# Mutating a minibinder against a Streptomyces Fur family regulator

The target was a Fur family transcriptional regulator from Streptomyces.

Target sequence: MTVTATGRNRRTTRQRVAVAAALAERAEFVSAQELHGLMSDSGVRVGLTTVYRALQDLERAGGADVVRDDAGERLYRHRPGAGHRHYLVCRSCRRDEPLDTGVIEEWVAAVVRSRGFAEVEHTLELTGLCADCRNGGEHGGGKSPPSHVIPS

Starting binder sequence: NKIKKIIKLIIKLIFNIIIYKILKMKMIYINKKIDELMKENEDKDDDDDEELDKELEKFNKIKSKVDKEKSEARDKIKKLKKELIELIKQ

Backbone model:
């Protein structure tokens, strides 16, 4: 097998660092297309493929958390540090809240220990409606209208 | 008469709801194709990225058009619901 496509070009490495930095500046889950647009609007010229690959690389390295919206689009959020973080995400306005999952992590560790499994991985994603969206439409910020979140 | 007008609005509402759902399914398909495209190209060198950029830009243009049409269908549904409520109140 050949070496991965991500490791060979210093220009591409600088561009991937720029993508990671741009993602880290967001306090929300964003798609690759949205992040590319935000970078373009701020004058950073990076190809759309580079944005996609950089986000995939961040996910694989544990530097980004990923959820899928109701249309199956991957949304990314910067994960600071090496820790495991889980989020509760509003599917209407995309507000997210980090969760204190210490009890869950302890339970997972106990299960793994008792069953003798190795190299176990887990994911936990919670989506719902935040209190403001549940109570009739919050407009308390500059968040864009959720054009791809559809009430039924 | 009033009943005939109500029935007409309900038919229009159902039609736009169906359109909205079709456009959502189209978005699901497009996002799946983008995932497949990126998986098929994960091993390629960055030198091939110009052509891949063109393909991704085509998908994103289609997504933007579908999003716009979906938003328009949602707005029509909202307007028709409001008109129906107003007509029933009379």
């Amino acid at each position: 097998m050949t070496v991965t496509a991500t490791g060979r070009n210093r220009r591409t490495t600088r561009q991937r660092v720029a993508v990671a930095a741009a993602l880290a500046e967001r306090a929300e889950f964003v798609s690759a297309q949205e992040l590319h647009g935000l970078m373009s609007d701020s004058g950073v010229r990076v190809g759309l493929t580079t944005v996609y690959r950089a986000l995939q690389d961040l996910e694989r390295a544990g530097g980004a958390d990923v959820v899928r919206d109701d249309a199956g689009e991957r949304l990314y959020r910067h994960r600071p540090g090496a820790g495991h973080r889980h989020y509760l995400v509003c599917r209407s306005c995309r507000r997210d809240e980090p969760l204190d999952t210490g009890v869950i992590e302890e339970w997972v560790a106990a299960v793994v220990r008792s069953r003798g499994f190795a190299e176990v991985e887990h994911t936990l994603e919670l989506t719902g409606l935040c209190a403001d969206c549940r109570n009739g439409g919050e407009h308390g910020g500059g968040k864009s209208p959720p054009s791809h979140v559809i009430p039924s | 008469n009033k009943i005939k007008k109500i029935i007409k609005l309900i038919i229009k509402l159902i039609f736009n709801i169906i359109i909205y759902k079709i456009l959502k399914m189209k978005m699901i398909y497009i996002n799946k194709k983008i995932d497949e495209l990126m998986k098929e190209n994960e091993d390629k060198d960055d030198d091939d990225d110009e052509e891949l950029d063109k393909e991704l830009e085509k998908f994103n243009k289609i997504k933007s058009k579908v999003d716009k049409e979906k938003s328009e269908a949602r707005d029509k549904i909202k307007k028709l619901k409001k008109e129906l409520i107003e007509l029933i109140k009379q």

Every structure and outcome here was computed rather than measured, with each effect judged by comparing the modelled interfaces of two designs.

## Step 1: N31E/D43E/L52M/L56P

N31E/D43E/L52M/L56P gave a large predicted loss against the starting binder, which remained the working design. Originally, binder N31 in helix 1 hydrogen-bonded to the backbone of target A71, while binder L56 in helix 2 sat against target L48, T49 and Y52. The variant could not be placed reliably. Proline tends to break helices, making L56P a natural suspect, but the other three mutations could have contributed.

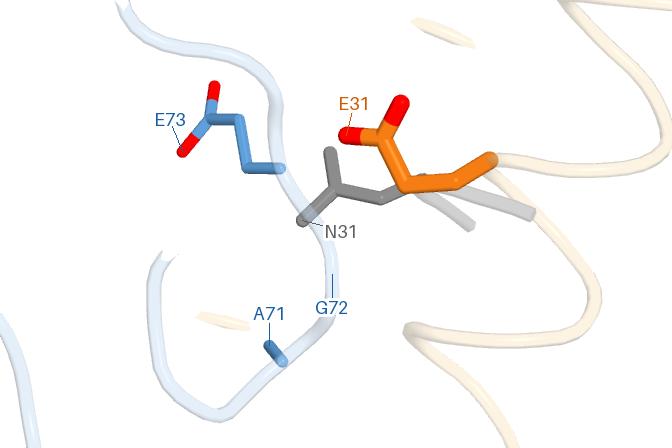
N31E near target A71, G72 and E73, with the old side chain gray, the new one orange and target residues blue. Dashes in these pictures mark polar contacts in a single prediction; some don't hold up in repeat predictions, and the text doesn't count them.

## Step 2: E42Q/K63L

With E42Q/K63L the prediction was essentially unchanged, and the pair was not kept. Binder K63 in helix 2 had made a hydrogen bond to target Q33 and a salt bridge to target E73. Leucine made neither, and the binder shifted. Loop position 42 had no lasting contact either way. The lysine's polar contacts therefore seemed dispensable.

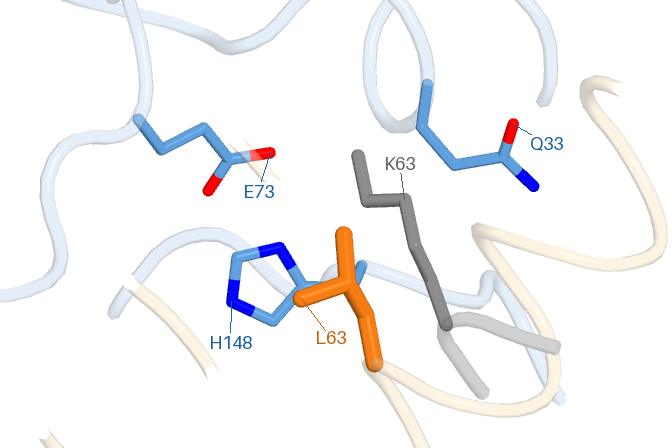
K63L with target Q33, E73 and H148.

## Step 3: N31H/D46E/L52R/K63T

A predicted loss followed N31H/D46E/L52R/K63T, so the working design stood. Binder H31 lay against target A71, G72 and E73 but lacked the asparagine's hydrogen bond. Binder R52 still touched target T49, yet brought a positive charge near target R53, which also lost its hydrogen bonds to the backbone of binder N41 and K44. These costs may have outweighed a new salt bridge from binder E46 to target R16.

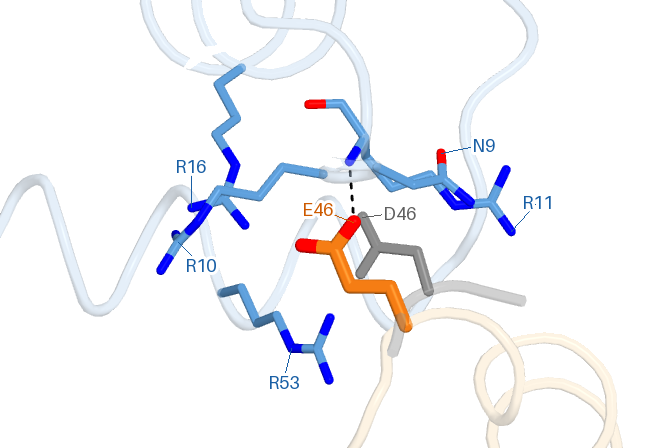
D46E near target R11, R16 and R53, with the old binder overlaid on the new pose.

## Step 4: K44Q/D67E

K44Q/D67E made no real predicted difference and was left behind. Binder loop residue 44 hydrogen-bonded to target R53 through its backbone, and glutamine preserved that bond without the lysine's charge. Binder position 67 in helix 2 had no consistent partner as either acid.

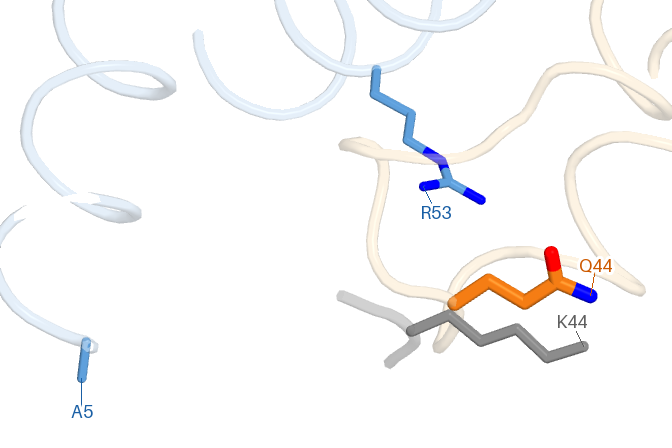
K44Q beside target A5 and R53.

## Step 5: M38Q/K44G/L52G/K63R

M38Q/K44G/L52G/K63R was discarded after a large predicted loss. Binder M38 had packed against target Y52, and binder L52 against target T49. No trustworthy pose emerged for the variant. Plausibly, removing two hydrophobic side chains weakened the packing while two glycines loosened the loop and the start of helix 2.

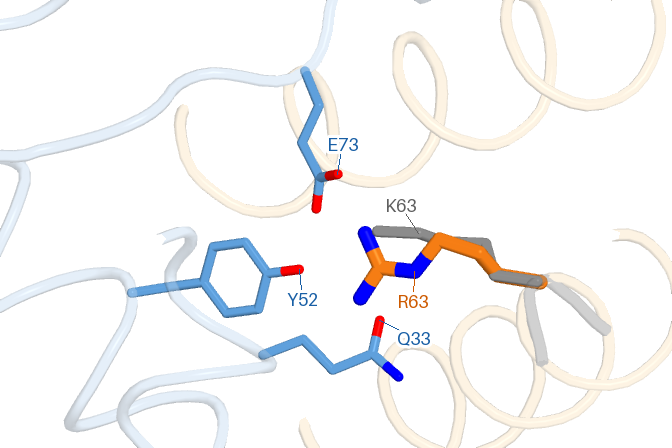
K63R near target Q33, Y52 and E73, with the variant overlaid on the earlier pose.

## Step 6: K44A/D45A/L52A/R74K

The result for K44A/D45A/L52A/R74K was a predicted loss, and nothing was carried forward. Binder A44 lost the backbone bond to target R53, and the short A52 only grazed target T49. In the shifted pose, binder D53 also lost its hydrogen bond to the backbone of target L48. The alanines may have unsettled this region together, whereas binder position 74 had no stable contact before or after.

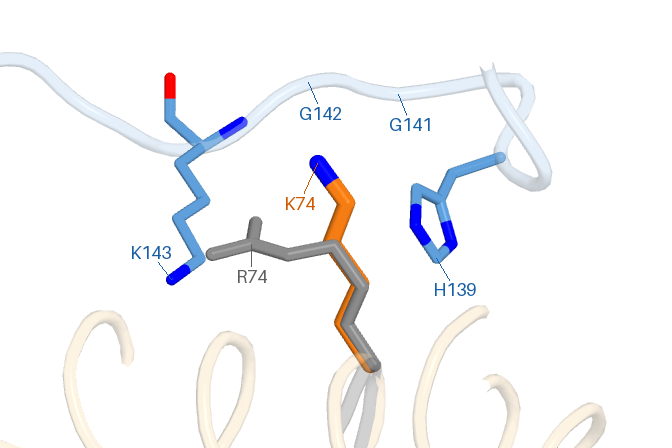
Binder R74K near target H139, G141, G142 and K143, with the old binder overlaid on the new pose.

## Step 7: I34K/L56A/K63R/R74I

I34K/L56A/K63R/R74I brought a large predicted loss and was dropped. Binder I34 and L56 had both rested on target Y52, one from each helix. Adding charge at the first and shortening the second probably undermined that hydrophobic patch, though the new pose was too uncertain to check this.

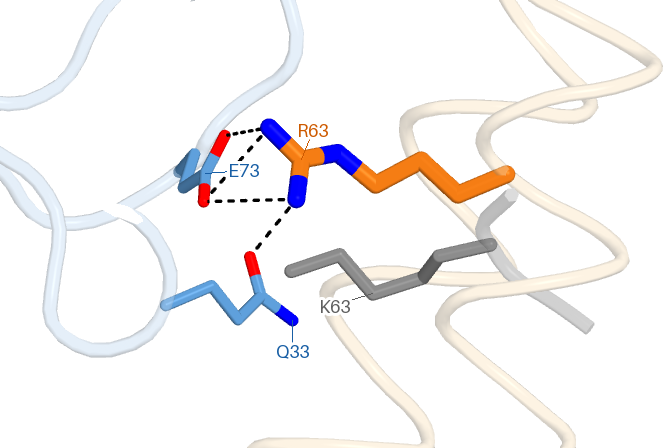
K63R with target Q33 and E73.

## Step 8: M27F/M38T/N41E/D49T

For M27F/M38T/N41E/D49T the predicted loss was large, leaving the working design as it was. Binder M38 had covered target Y52, while the backbone of binder N41 and the charge of binder D49 engaged target R53. The variant had no dependable placement. Threonine is shorter than methionine and less suited to a helix, so M38T could have mattered, but its effect was not isolated.

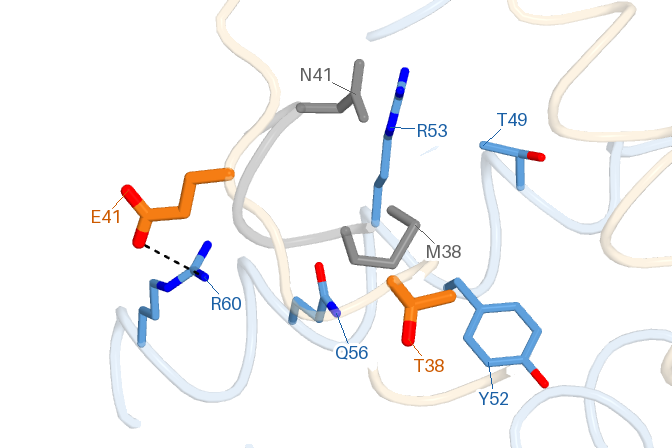
M38T and N41E with target T49, Y52, R53, Q56 and R60.

## Step 9: E42L/K44I/L56I/S64Y

E42L/K44I/L56I/S64Y came out as a predicted loss and was not adopted. Binder L42 gained packing against target R60, as did binder Y64 against target Q33. However, binder I56 held only target L48 and Y52, losing T49, and binder residues 44 and 49 lost their bonds to target R53. The added packing apparently did not compensate, and isoleucine's different branching may have fitted less well than leucine's.

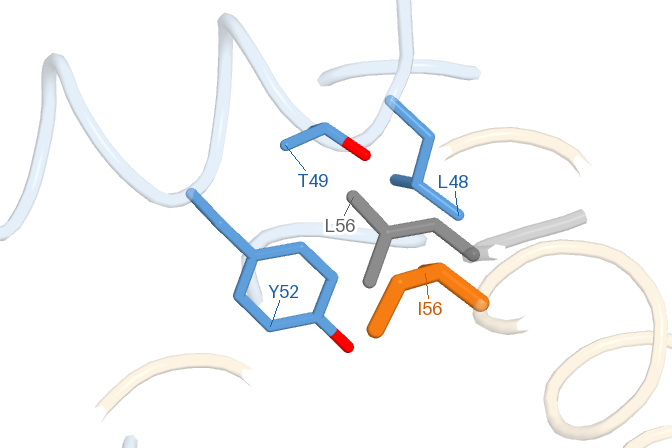
L56I against target L48, T49 and Y52.

## Step 10: N31D/L56V

N31D/L56V produced a large predicted loss and was set aside. With no reliable pose, only the old contacts offered clues. Aspartate at binder position 31 would put a negative charge beside target E73 and lose the amide that could donate a hydrogen bond to target A71. Valine at binder position 56 would reach less far toward target L48, T49 and Y52. Either or both could explain the result.

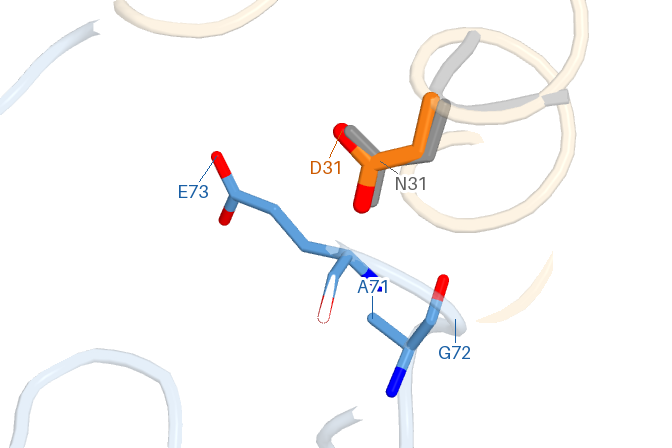
N31D near target A71, G72 and E73, with the variant overlaid on the earlier pose.

## Step 11: Y20F/D35Y/L52I/N60Q

The prediction stayed about level with Y20F/D35Y/L52I/N60Q, so the starting binder remained the working design. Binder position 35 traded a salt bridge with target R68 for packing against target R74. Binder I52 and Q60 preserved contact with target T49 and Q33, respectively, and binder position 20 had no steady partner. This looked like an even exchange.

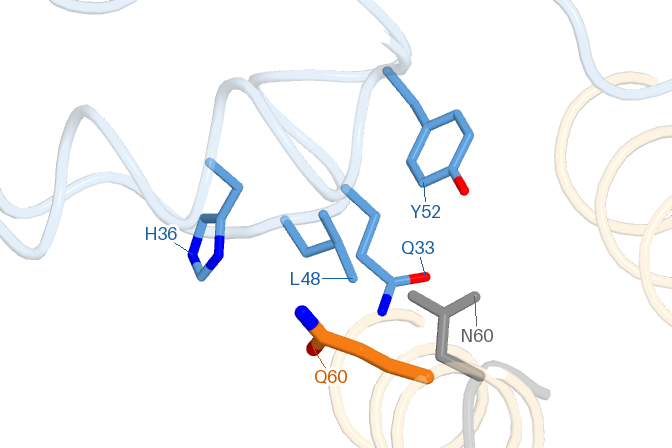
N60Q with target Q33, H36, L48 and Y52.

## Step 12: M27L/I85K

M27L/I85K gave a predicted gain and became the working design. Binder M27 in helix 1 had only brushed target A71, whereas leucine packed against it, a sensible match for a small nonpolar side chain. Binder S64 also picked up a hydrogen bond to target Q33. Binder position 85 made no lasting contact in either form, so M27L was the likelier contributor, although the two were never separated.

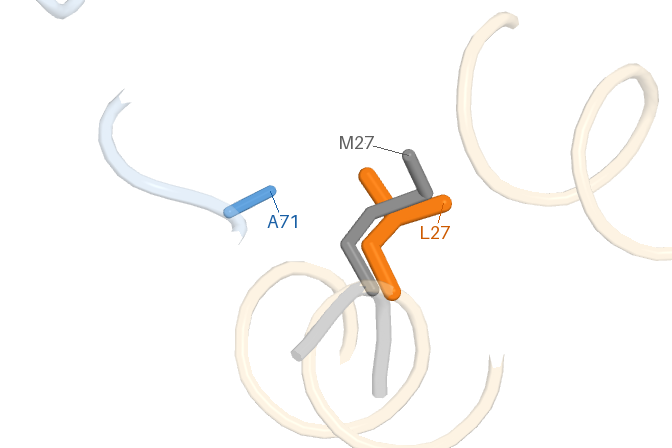
M27L beside target A71, with the old binder overlaid on the new pose.

## Step 13: K24R/D53E/N60A/K63H

Adding K24R/D53E/N60A/K63H led to a predicted gain, and all four joined the working design. Binder R24 hydrogen-bonded to the backbone of target D70, where lysine had simply packed. Binder E53 kept the hydrogen bonds to the backbone of target L48 and T49 and added packing against L48, perhaps through its extra methylene. Binder A60 still touched target Q33, while H63 lacked the salt bridge to target E73.

As the pose moved, binder K70 paired with target D70, and binder D49 let go of target R53. No single mutation could be credited.

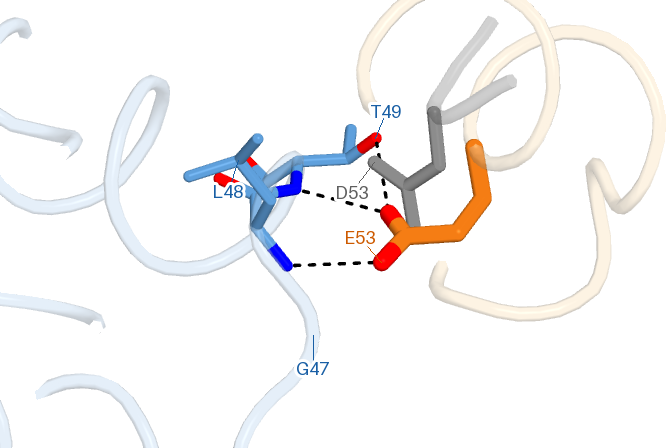
D53E with target G47, L48 and T49.

## Step 14: D45N/A60Y

D45N/A60Y was predicted to be about neutral and was not retained. Binder Y60 packed against target Q33 and L48 and made a backbone hydrogen bond to Q33, while binder N45 stayed marginal. Binder D35 and S64 gained polar contacts, but binder L56 came away from target Y52. The extra contacts may merely have offset that lost packing.

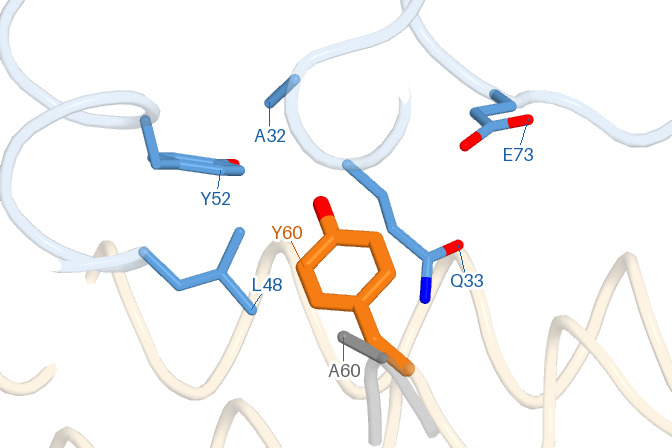
A60Y with target A32, Q33, L48, Y52 and E73.

## Step 15: N31T/K44A/L56A/H63N

A large predicted loss ruled out N31T/K44A/L56A/H63N. Binder T31 lost the hydrogen bond to target A71, and binder A44 the one to target R53. Binder A56 scarcely reached target L48 and T49 and no longer met Y52, while binder position 63 remained peripheral. Weakening three separate attachment points at once probably explained the size of the loss.

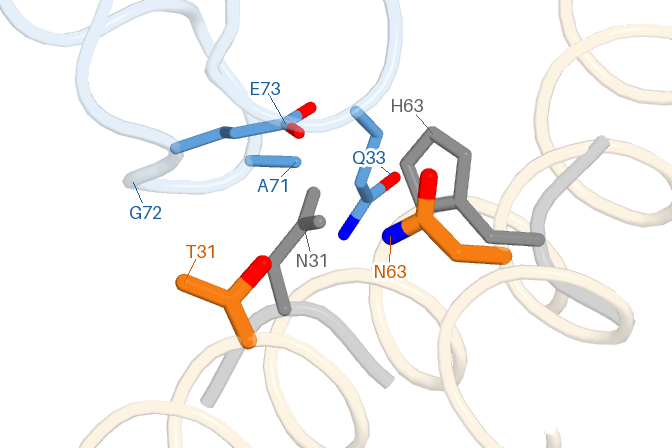
N31T and H63N with target Q33, A71, G72 and E73.

## Step 16: E53Y/K70Y

E53Y/K70Y showed a predicted loss, and the working design was unchanged. Binder Y53 gave up the glutamate's hydrogen bonds and packing around target G47, L48 and T49, and binder Y70 lost the salt bridge to target D70. A carboxylate suits the exposed backbone NH groups at the start of a helix, a role tyrosine probably could not fill, though both mutations may have contributed.

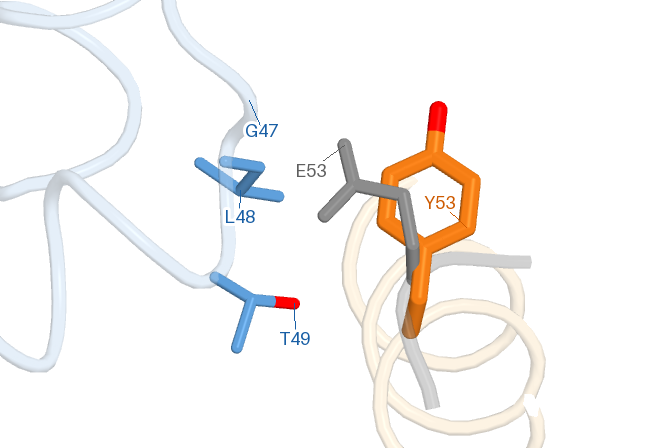
E53Y with target G47, L48 and T49.

## The final design

The best design carried K24R/M27L/D53E/N60A/K63H/I85K, from steps 12 and 13. It showed a large predicted gain over the start, with a confidently modelled interface.

Final sequence: NKIKKIIKLIIKLIFNIIIYKILRMKLIYINKKIDELMKENEDKDDDDDEELEKELEKFAKIHSKVDKEKSEARDKIKKLKKELKELIKQ

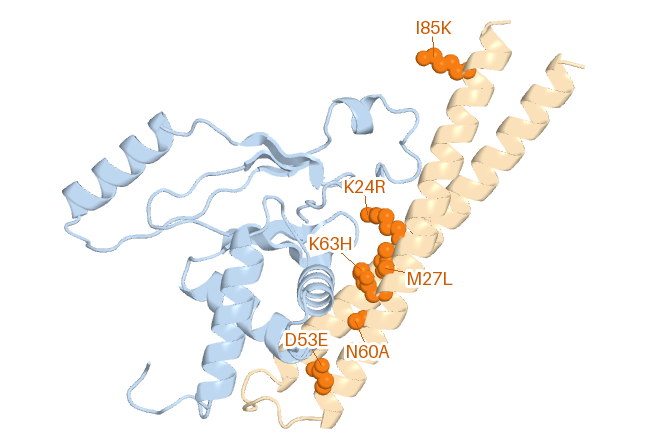
The final complex, with the target pale blue, the binder pale orange and side chains that differ from the start as orange spheres.

## What this target wants from a binder

The predictions favored hydrophobic cover over target L48, T49 and Y52, supplied by binder I34, M38, L52 and L56. Isoleucine was tolerated at 52, but every set that replaced L56 or M38 lost ground. At target A71, they favored aliphatic packing from binder L27 and I28 and a hydrogen bond from binder N31, which was never replaced without a loss. Since mutations always came in groups, these preferences were inferred.

The favored polar contacts were an acid at binder position 53 facing the backbone of target L48 and T49, basic residues at binder 24 and 70 near target D70, and the backbone of binder 41 and 44 meeting target R53. Binder positions 35, 60 and 63 were more forgiving.

The predictions argued against shrinking the hydrophobic side chains or adding charge among them, putting proline or glycine in helix 2, and placing like charges beside target R53 or E73.